# Editing a minibinder against a DUF1064 domain-containing protein

We start with a 90-residue minibinder that lays its β-sheet across helices and loops of the target, a DUF1064 domain-containing protein.

Target: MARKKYQISIYEDMTQAEIKVAHFLADQGIWWNFEQPIYVRDDKERPRVWTPDFYLPELGVYIEVCGTDKRDYSYRKKIYEKNKIPVVFIHTYKADKWENYLIKEIGKIHGKRWELIRGL

Starting design: MKVRFEWEEKGLGYRVKVYLEDDEGLSMDVFVFKFPDEDKVFMIAVLVSSSGSVYPLEPYREIDSRGLSEEEIKEKVEEKTREIIEELRQ

Predicted structure:
């Protein structure tokens, strides 16, 4: 299958919130992979395979498109932080400028990486 | 240092291909984001190898765009990009 910025058939597997995110990314010319599996160790050190909603290979970050269950966010955030996986959590239903928020959070991840490189 | 810029419009912003002409193995992609109600332009740079491998770079920059023309914004993006390249080489 030829690689593209997005695949039309893949939208059928997305929620409306995920579709909004994919359209924004495509409009910005940003490659995205939907539900790219990753390896994590959970809070009990058990190996798990998780599928964040998006991976952006050009920017080296993941995106979780959040629903209304805030408890799920807290646990997932803890595990991502433990595993040092750079993830942006976005709430398309809560924030009227979630696009700005997404870009700013990616910028923070990159700034943090830069500080670590320079400190080492 | 010789740097060549290729600009492409993407949404309200730009994608910029940046070629380091004295280093055939490397180029840089600069993502330039604009939002209708923001007085800032955001840029994120990544390094691209000749094999297509992408190395995320830190340099997230914000550019105050108040009162600036599109040409002035582009000039500031190019200026910041040259600063990033200088930082990476030293």
């Amino acid at each position: 299958m030829a690689r593209k910025k997005y695949q039309i058939s893949i939208y059928e597997d997305m929620t409306q919130a995920e579709i909004k995110v994919a359209h924004f990314l495509a409009d910005q010319g940003i490659w995205w992979n939907f539900e790219q599996p990753i390896y994590v160790r959970d809070d009990k050190e058990r190996p798990r395979v998780w599928t964040p909603d998006f991976y952006l290979p050009e920017l080296g970050v993941y995106i979780e498109v959040c629903g209304t269950d805030k408890r799920d966010y807290s646990y997932r955030k803890k595990i991502y932080e433990k595993n040092k996986i750079p993830v942006v959590f976005i709430h398309t239903y809560k924030a009227d400028k979630w696009e700005n928020y997404l870009i700013k959070e990616i910028g923070k991840i990159h700034g943090k990486r830069w500080e670590l490189i320079r400190g080492l | 240092m010789k740097v060549r810029f290729e600009w492409e419009e993407k949404g309200l912003g730009y994608r910029v291909k940046v070629y380091l002409e004295d280093d055939e193995g490397l180029s840089m992609d600069v993502f330039v984001f604009k939002f209708p109600d923001e007085d800032k332009v955001f840029m994120i740079a990544v390094l691209v190898s000749s094999s297509g491998s992408v190395y995320p770079l830190e340099p997230y920059r914000e550019i105050d765009s108040r009162g600036l023309s599109e040409e002035e914004i582009k000039e500031k993006v190019e200026e910041k990009t040259r600063e990033i390249i200088e930082e990476l080489r030293q």

In the middle of the interface, binder Phe31, Phe33 and Ile44 cover a hydrophobic patch formed by target Ile30, Leu59, Ile103 and Ile106. On one side, a binder loop brings Phe35 and Glu38 to target Asn100. Farther along that target helix, binder Tyr60 lies over Gly107 and binder Leu88 meets Trp114. Binder Arg15 adds a salt bridge to target Glu58.

All the structures and binding changes we discuss come from computation, not from laboratory measurement. Each trial edits the best design so far, which we call the parent.

## 1. E38D

We shorten an acidic loop residue with E38D, and predicted binding is essentially unchanged. Binder Glu38 hydrogen-bonds to target Asn100 and rests against it. Aspartate, one carbon shorter, keeps the bond but gives up the packing, which suggests that this packing matters little. The parent stays.

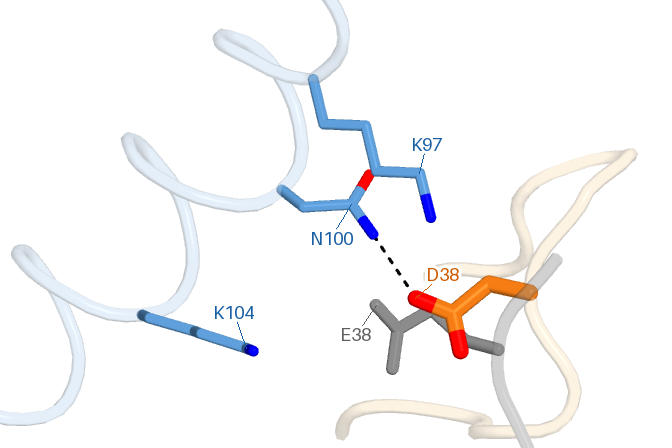
E38D near target Lys97, Asn100 and Lys104, with the old side chain in gray, the new one in orange and target residues in blue. The close-ups each come from a single predicted structure, whose polar contacts are dashed; the discussion ignores those that don't recur across predictions.

## 2. E87Q

E87Q removes a charge from the binder's helix and leaves predicted binding about the same. Glu87 only grazes target Trp114, and glutamine only grazes target Arg118. Neither seems engaged enough here to make a difference, and we keep glutamate.

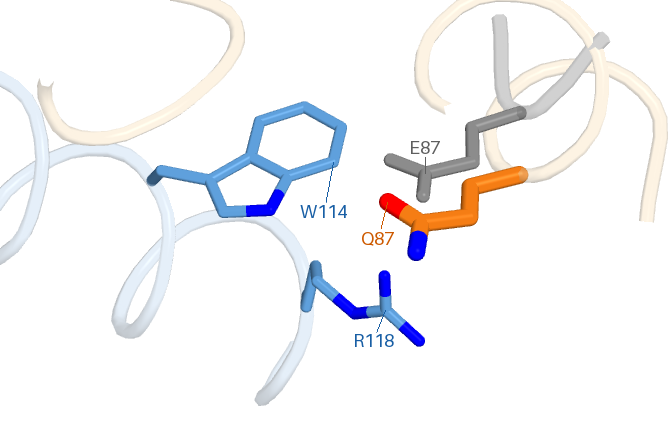
E87Q beside target Trp114 and Arg118.

## 3. E38P

With E38P, predicted binding is reduced. Proline cannot offer the side-chain hydrogen bond that binder Glu38 makes to target Asn100, and it restricts the loop's backbone. The variant cannot be placed reliably on the target, however, so any structural explanation is tentative.

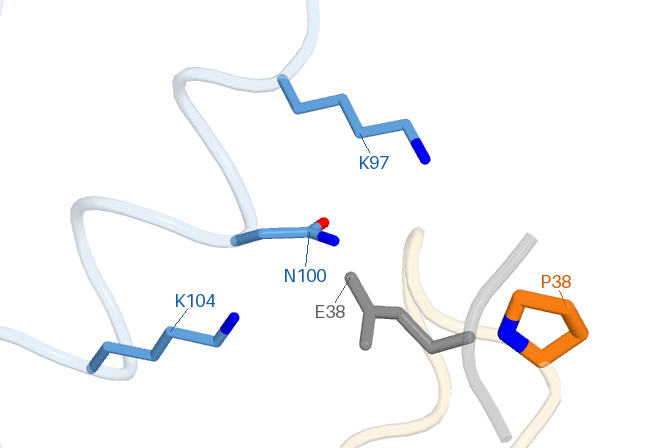
E38P, overlaid on the parent's pose, with target Lys97, Asn100 and Lys104.

## 4. L12V

L12V puts a smaller, β-branched residue in a binder loop, and predicted binding is improved. Leu12 has no consistent partner, whereas Val12 hydrogen-bonds through its backbone to target Gln28. Farther away, binder Ile44 gains contact with target His110, and binder Pro59 and Glu87 engage target Trp114, by packing and by a hydrogen bond respectively. Valine may therefore act by adjusting the loop and the way the binder sits. This becomes the parent.

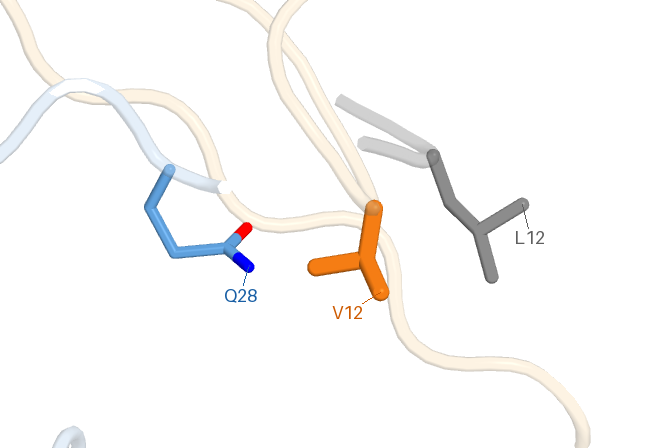
L12V next to target Gln28.

## 5. E58A

Trimming another binder loop residue with E58A brings a predicted gain. Both glutamate and alanine make a backbone hydrogen bond to target His110, so the contacts offer no direct explanation. Perhaps a long, charged side chain is a burden where the backbone does the work. We carry Ala58 forward with Val12.

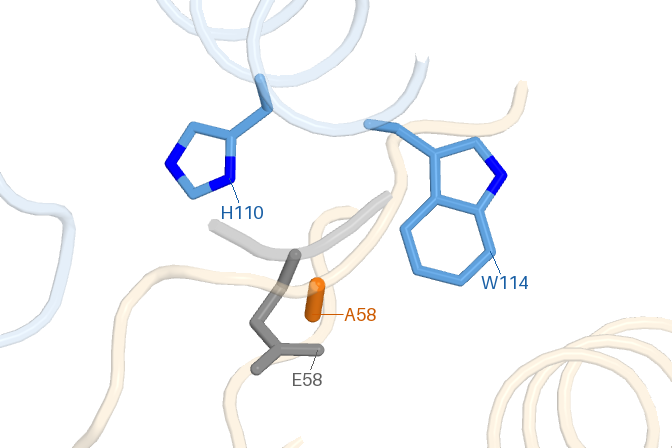
E58A with target His110 and Trp114.

## 6. S49D

S49D adds a negative charge to the binder's fourth strand, and the modelled interface improves. Neither serine nor aspartate holds a steady contact with the target, although binder Pro56 now leans on target Arg113. The effect may be indirect, through loop position or longer-range electrostatics. Asp49 joins the parent.

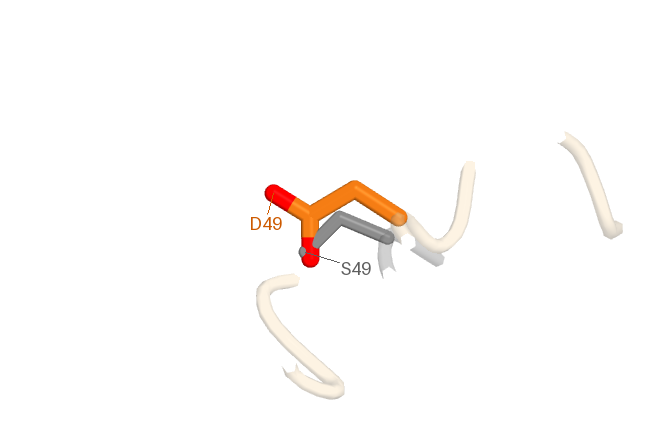
S49D, with no target residue close enough to be drawn.

## 7. F35N

F35N exchanges an aromatic loop residue for a small polar one, at a large predicted loss. Binder Phe35 nestles among target Phe24, Glu99, Asn100 and Ile103. Asparagine reaches only Asn100, and its new hydrogen bond there apparently cannot replace the burial of a ring. Contacts also rearrange between binder residues 10 to 12 and target Asp27 and Gln28.

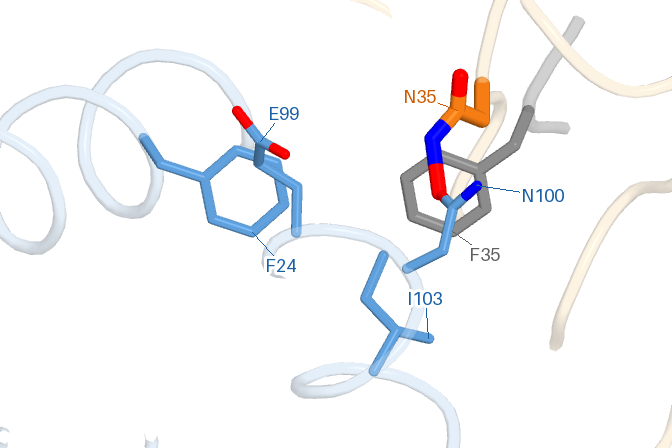
F35N among target Phe24, Glu99, Asn100 and Ile103.

## 8. L57F

When we enlarge a loop residue with L57F, predicted binding is weaker. Binder Leu57 rests on target Ile117. Phenylalanine keeps that contact and also reaches target Arg113, but binder Pro56 loses its own hold on that arginine. The ring may simply be displacing a neighbour that fits better.

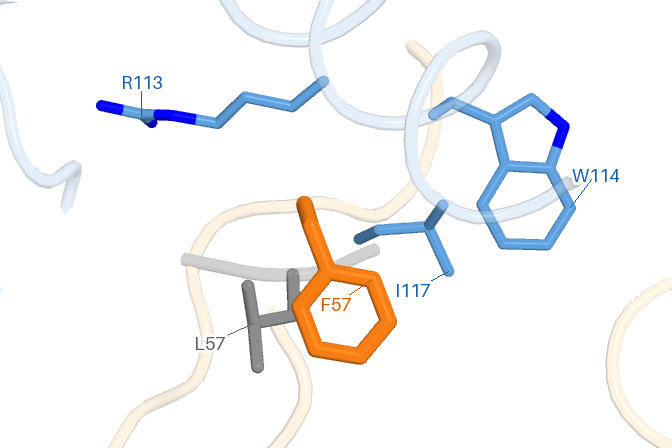
L57F facing target Arg113, Trp114 and Ile117.

## 9. F35Y

F35Y adds a single hydroxyl, and the modelled interface deteriorates sharply. Tyrosine still touches target Asn100 and Ile103, but leaves Phe24 and Glu99 for Lys104, while binder Glu38 stops packing against Asn100. Together with the asparagine result, this suggests that the site needs a nonpolar ring and has little tolerance for a polar tip.

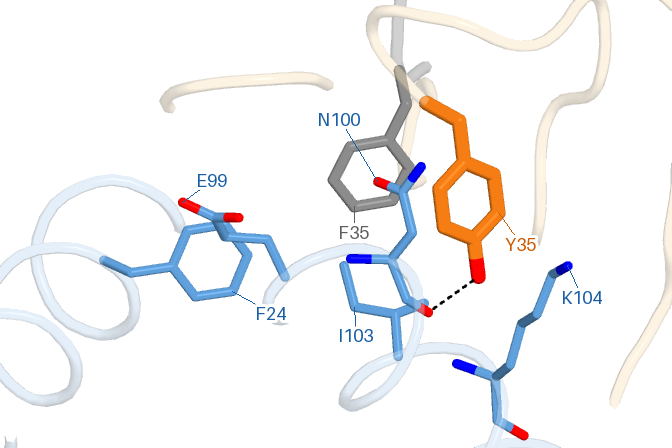
F35Y among target Phe24, Glu99, Asn100, Ile103 and Lys104.

## 10. D37F

The D37F variant, edited in the same loop, is expected to be a weaker binder. Asp37 merely brushes target Lys97, while phenylalanine lies against both Lys97 and Asn100. Why would more contact be worse? These partners are polar, and a negative charge near the lysine may be worth more than a hydrophobic ring.

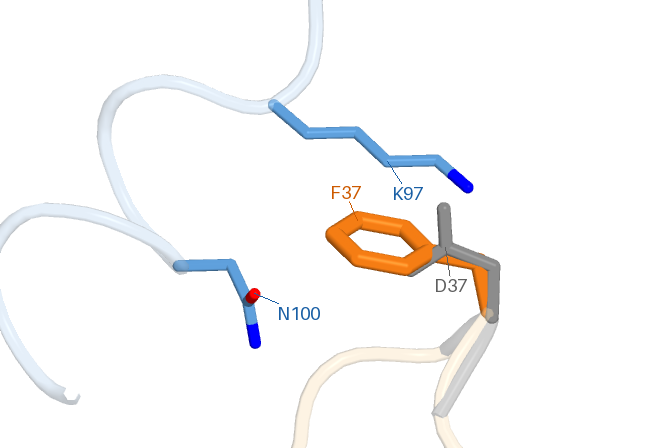
D37F beside target Lys97 and Asn100.

## 11. A45Y

A45Y places a bulky ring on the fourth strand, with no appreciable change in predicted binding. Alanine and tyrosine both make only glancing contact with target His110, so the added bulk finds no partner. Binder Glu87 loses its contacts with target Trp114, at little apparent cost. We retain Ala45.

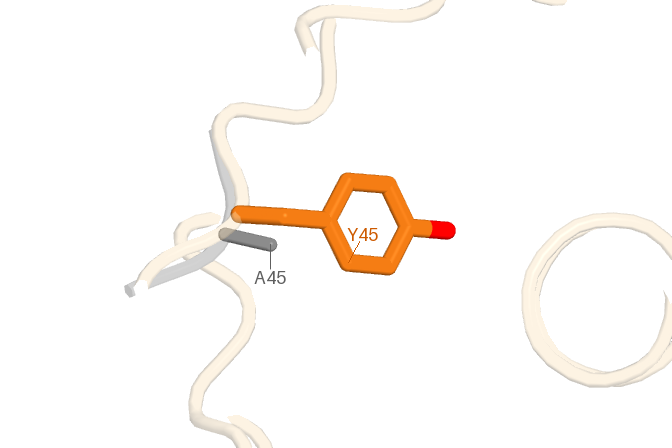
A45Y, with no target residue within drawing distance.

## 12. E38P

We try E38P on the current parent, and predicted binding is greatly reduced. Here binder Glu38 forms a salt bridge with target Lys104, as well as bonding to and packing against Asn100. Proline keeps none of this, and binder Glu87 also parts from target Trp114. Since aspartate is tolerated in the starting design, this position probably needs a hydrogen-bonding side chain, a less constrained backbone, or both.

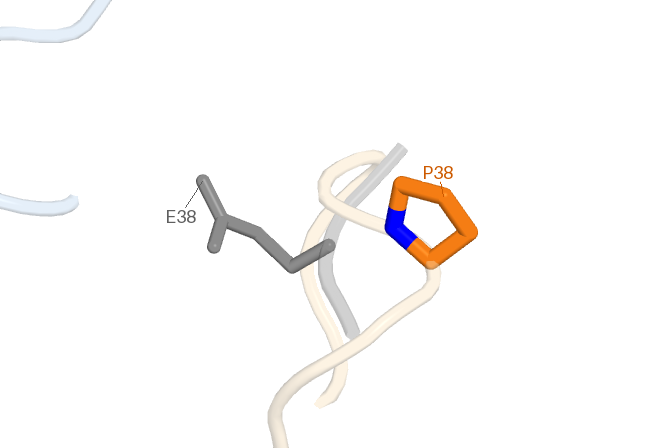
E38P, with the parent overlaid on the new pose and no target residue near enough to show.

## 13. A58M

Lengthening a loop side chain with A58M gives a predicted loss. Methionine reaches target Trp114, but alanine's backbone hydrogen bond to target His110 disappears, as does the contact between binder Pro56 and target Arg113. Alanine now outperforms both glutamate and methionine, plausibly because a small residue lets this loop settle against the helix.

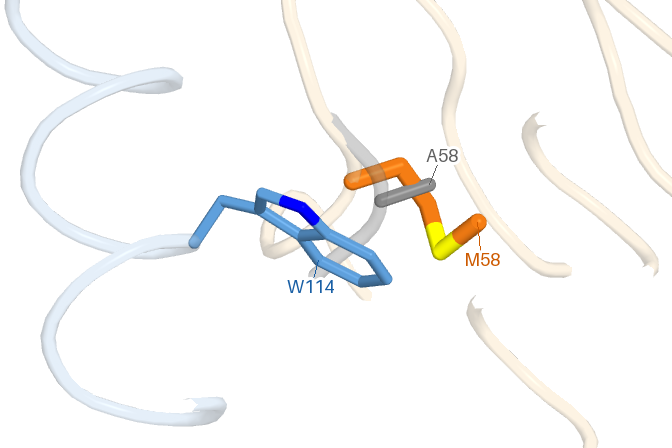
A58M next to target Trp114.

## 14. D37Q

D37Q replaces an acid with a neutral amide, and predicted binding is reduced. The faint contact with target Lys97 is gone, and binder Pro56 comes off target Gly60. Two very different replacements for Asp37 both remove its charge and both fare worse, which points to an electrostatic role without proving one.

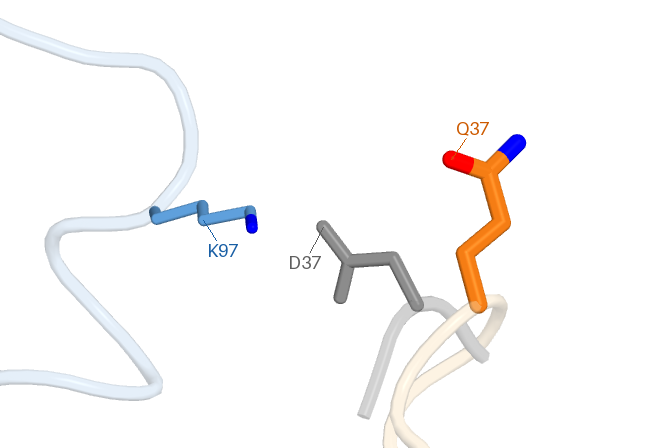
D37Q near target Lys97.

## 15. P56D

With P56D, the modelled interface deteriorates. Binder Pro56 fits against target Leu59, Gly60 and Arg113. Aspartate trades that packing for a salt bridge to Arg113, which binder Leu57 now touches too. An ion pair must compete with water, and this one seems not to repay the loss of proline's nonpolar surface and loop-stiffening ring.

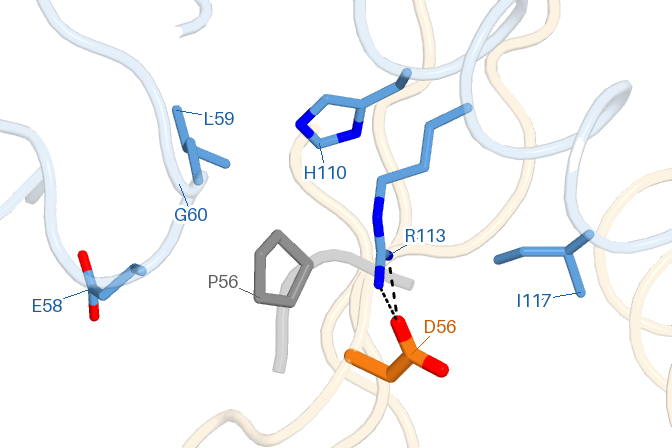
P56D with target Glu58, Leu59, Gly60, His110, Arg113 and Ile117.

## 16. Y60R

Y60R, on the sixth strand, makes predicted binding much weaker. Both side chains lie over target Gly107, but glycine leaves a flat spot on a helix that probably suits a ring better than a flexible, charged chain. The surroundings shift as well: binder Ile44 loses target His110, binder Pro56 exchanges target Gly60 for His110, and binder Glu87 loses its hydrogen bond to target Trp114.

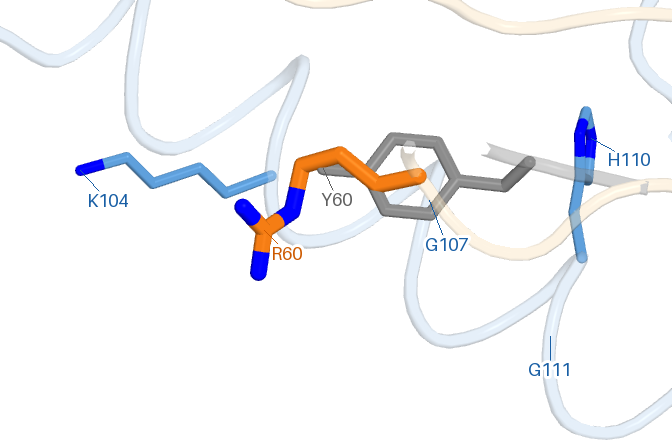
Y60R over target Lys104, Gly107, His110 and Gly111.

## 17. V46A

V46A takes two methyl groups off the fourth strand, and the predicted loss is large. Binder Val46 only skims target Glu58, Leu59 and His110, and alanine skims just Glu58, so direct contacts hardly explain the size of the effect. Valine may support the packing around it. Without it, binder Pro56 loses target Arg113, and binder Asp29 comes close to the like charge of target Glu58.

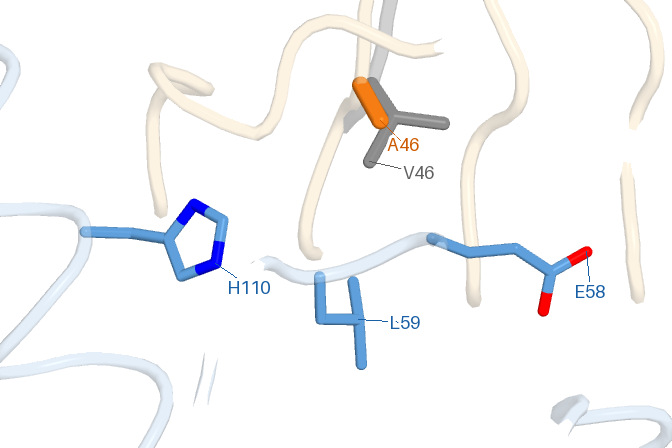
V46A near target Glu58, Leu59 and His110.

## 18. L88F

L88F puts a ring on the binder's helix, and the variant is expected to be a weaker binder. Leucine and phenylalanine both sit against target Trp114, so the contacts leave this unexplained. Leucine's shape may simply fit the tryptophan better.

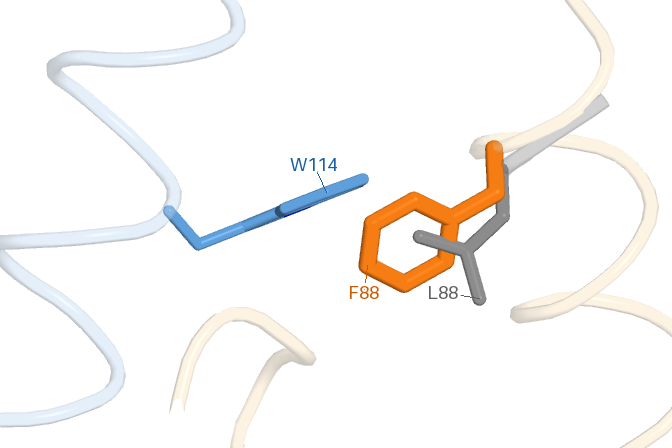
L88F against target Trp114.

## What this target wants from a binder

The best design is the one from trial 6, carrying L12V+E58A+S49D. Its predicted binding is far stronger than that of the starting design, and its interface is modelled with confidence.

Final design: MKVRFEWEEKGVGYRVKVYLEDDEGLSMDVFVFKFPDEDKVFMIAVLVDSSGSVYPLAPYREIDSRGLSEEEIKEKVEEKTREIIEELRQ

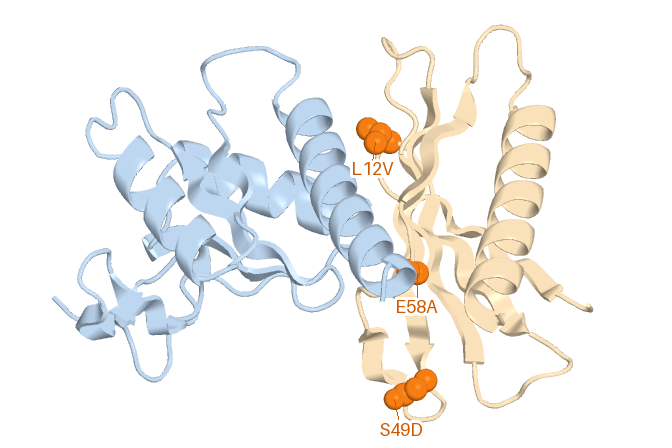
The final complex, with the target in pale blue, the binder in pale orange and the side chains of L12V+E58A+S49D as orange spheres.

The predictions favor a closely fitted, largely nonpolar binder face: phenylalanine at 35 against target Phe24 and Ile103, tyrosine at 60 over target Gly107, and valine at 46. Binder Pro56, Leu57 and Leu88 extend that face toward target Arg113, Ile117 and Trp114. Binder Phe31, Phe33, Phe42, Ile44 and Arg15 also contact the target, though no trial tests them.

Around this face, the predictions favor acidic residues at binder positions 37 and 38, near target Lys97, Asn100 and Lys104. They also favor valine at 12, alanine at 58 and aspartate at 49, which seem to help through the backbone or indirectly.

They argue against polar groups at binder position 35, proline at 38, shrinking 46, neutralizing 37, putting a charge at 56 or 60, and enlarging 57, 58 or 88. In these models, a new contact is a poor trade when it disturbs the fit that is already there.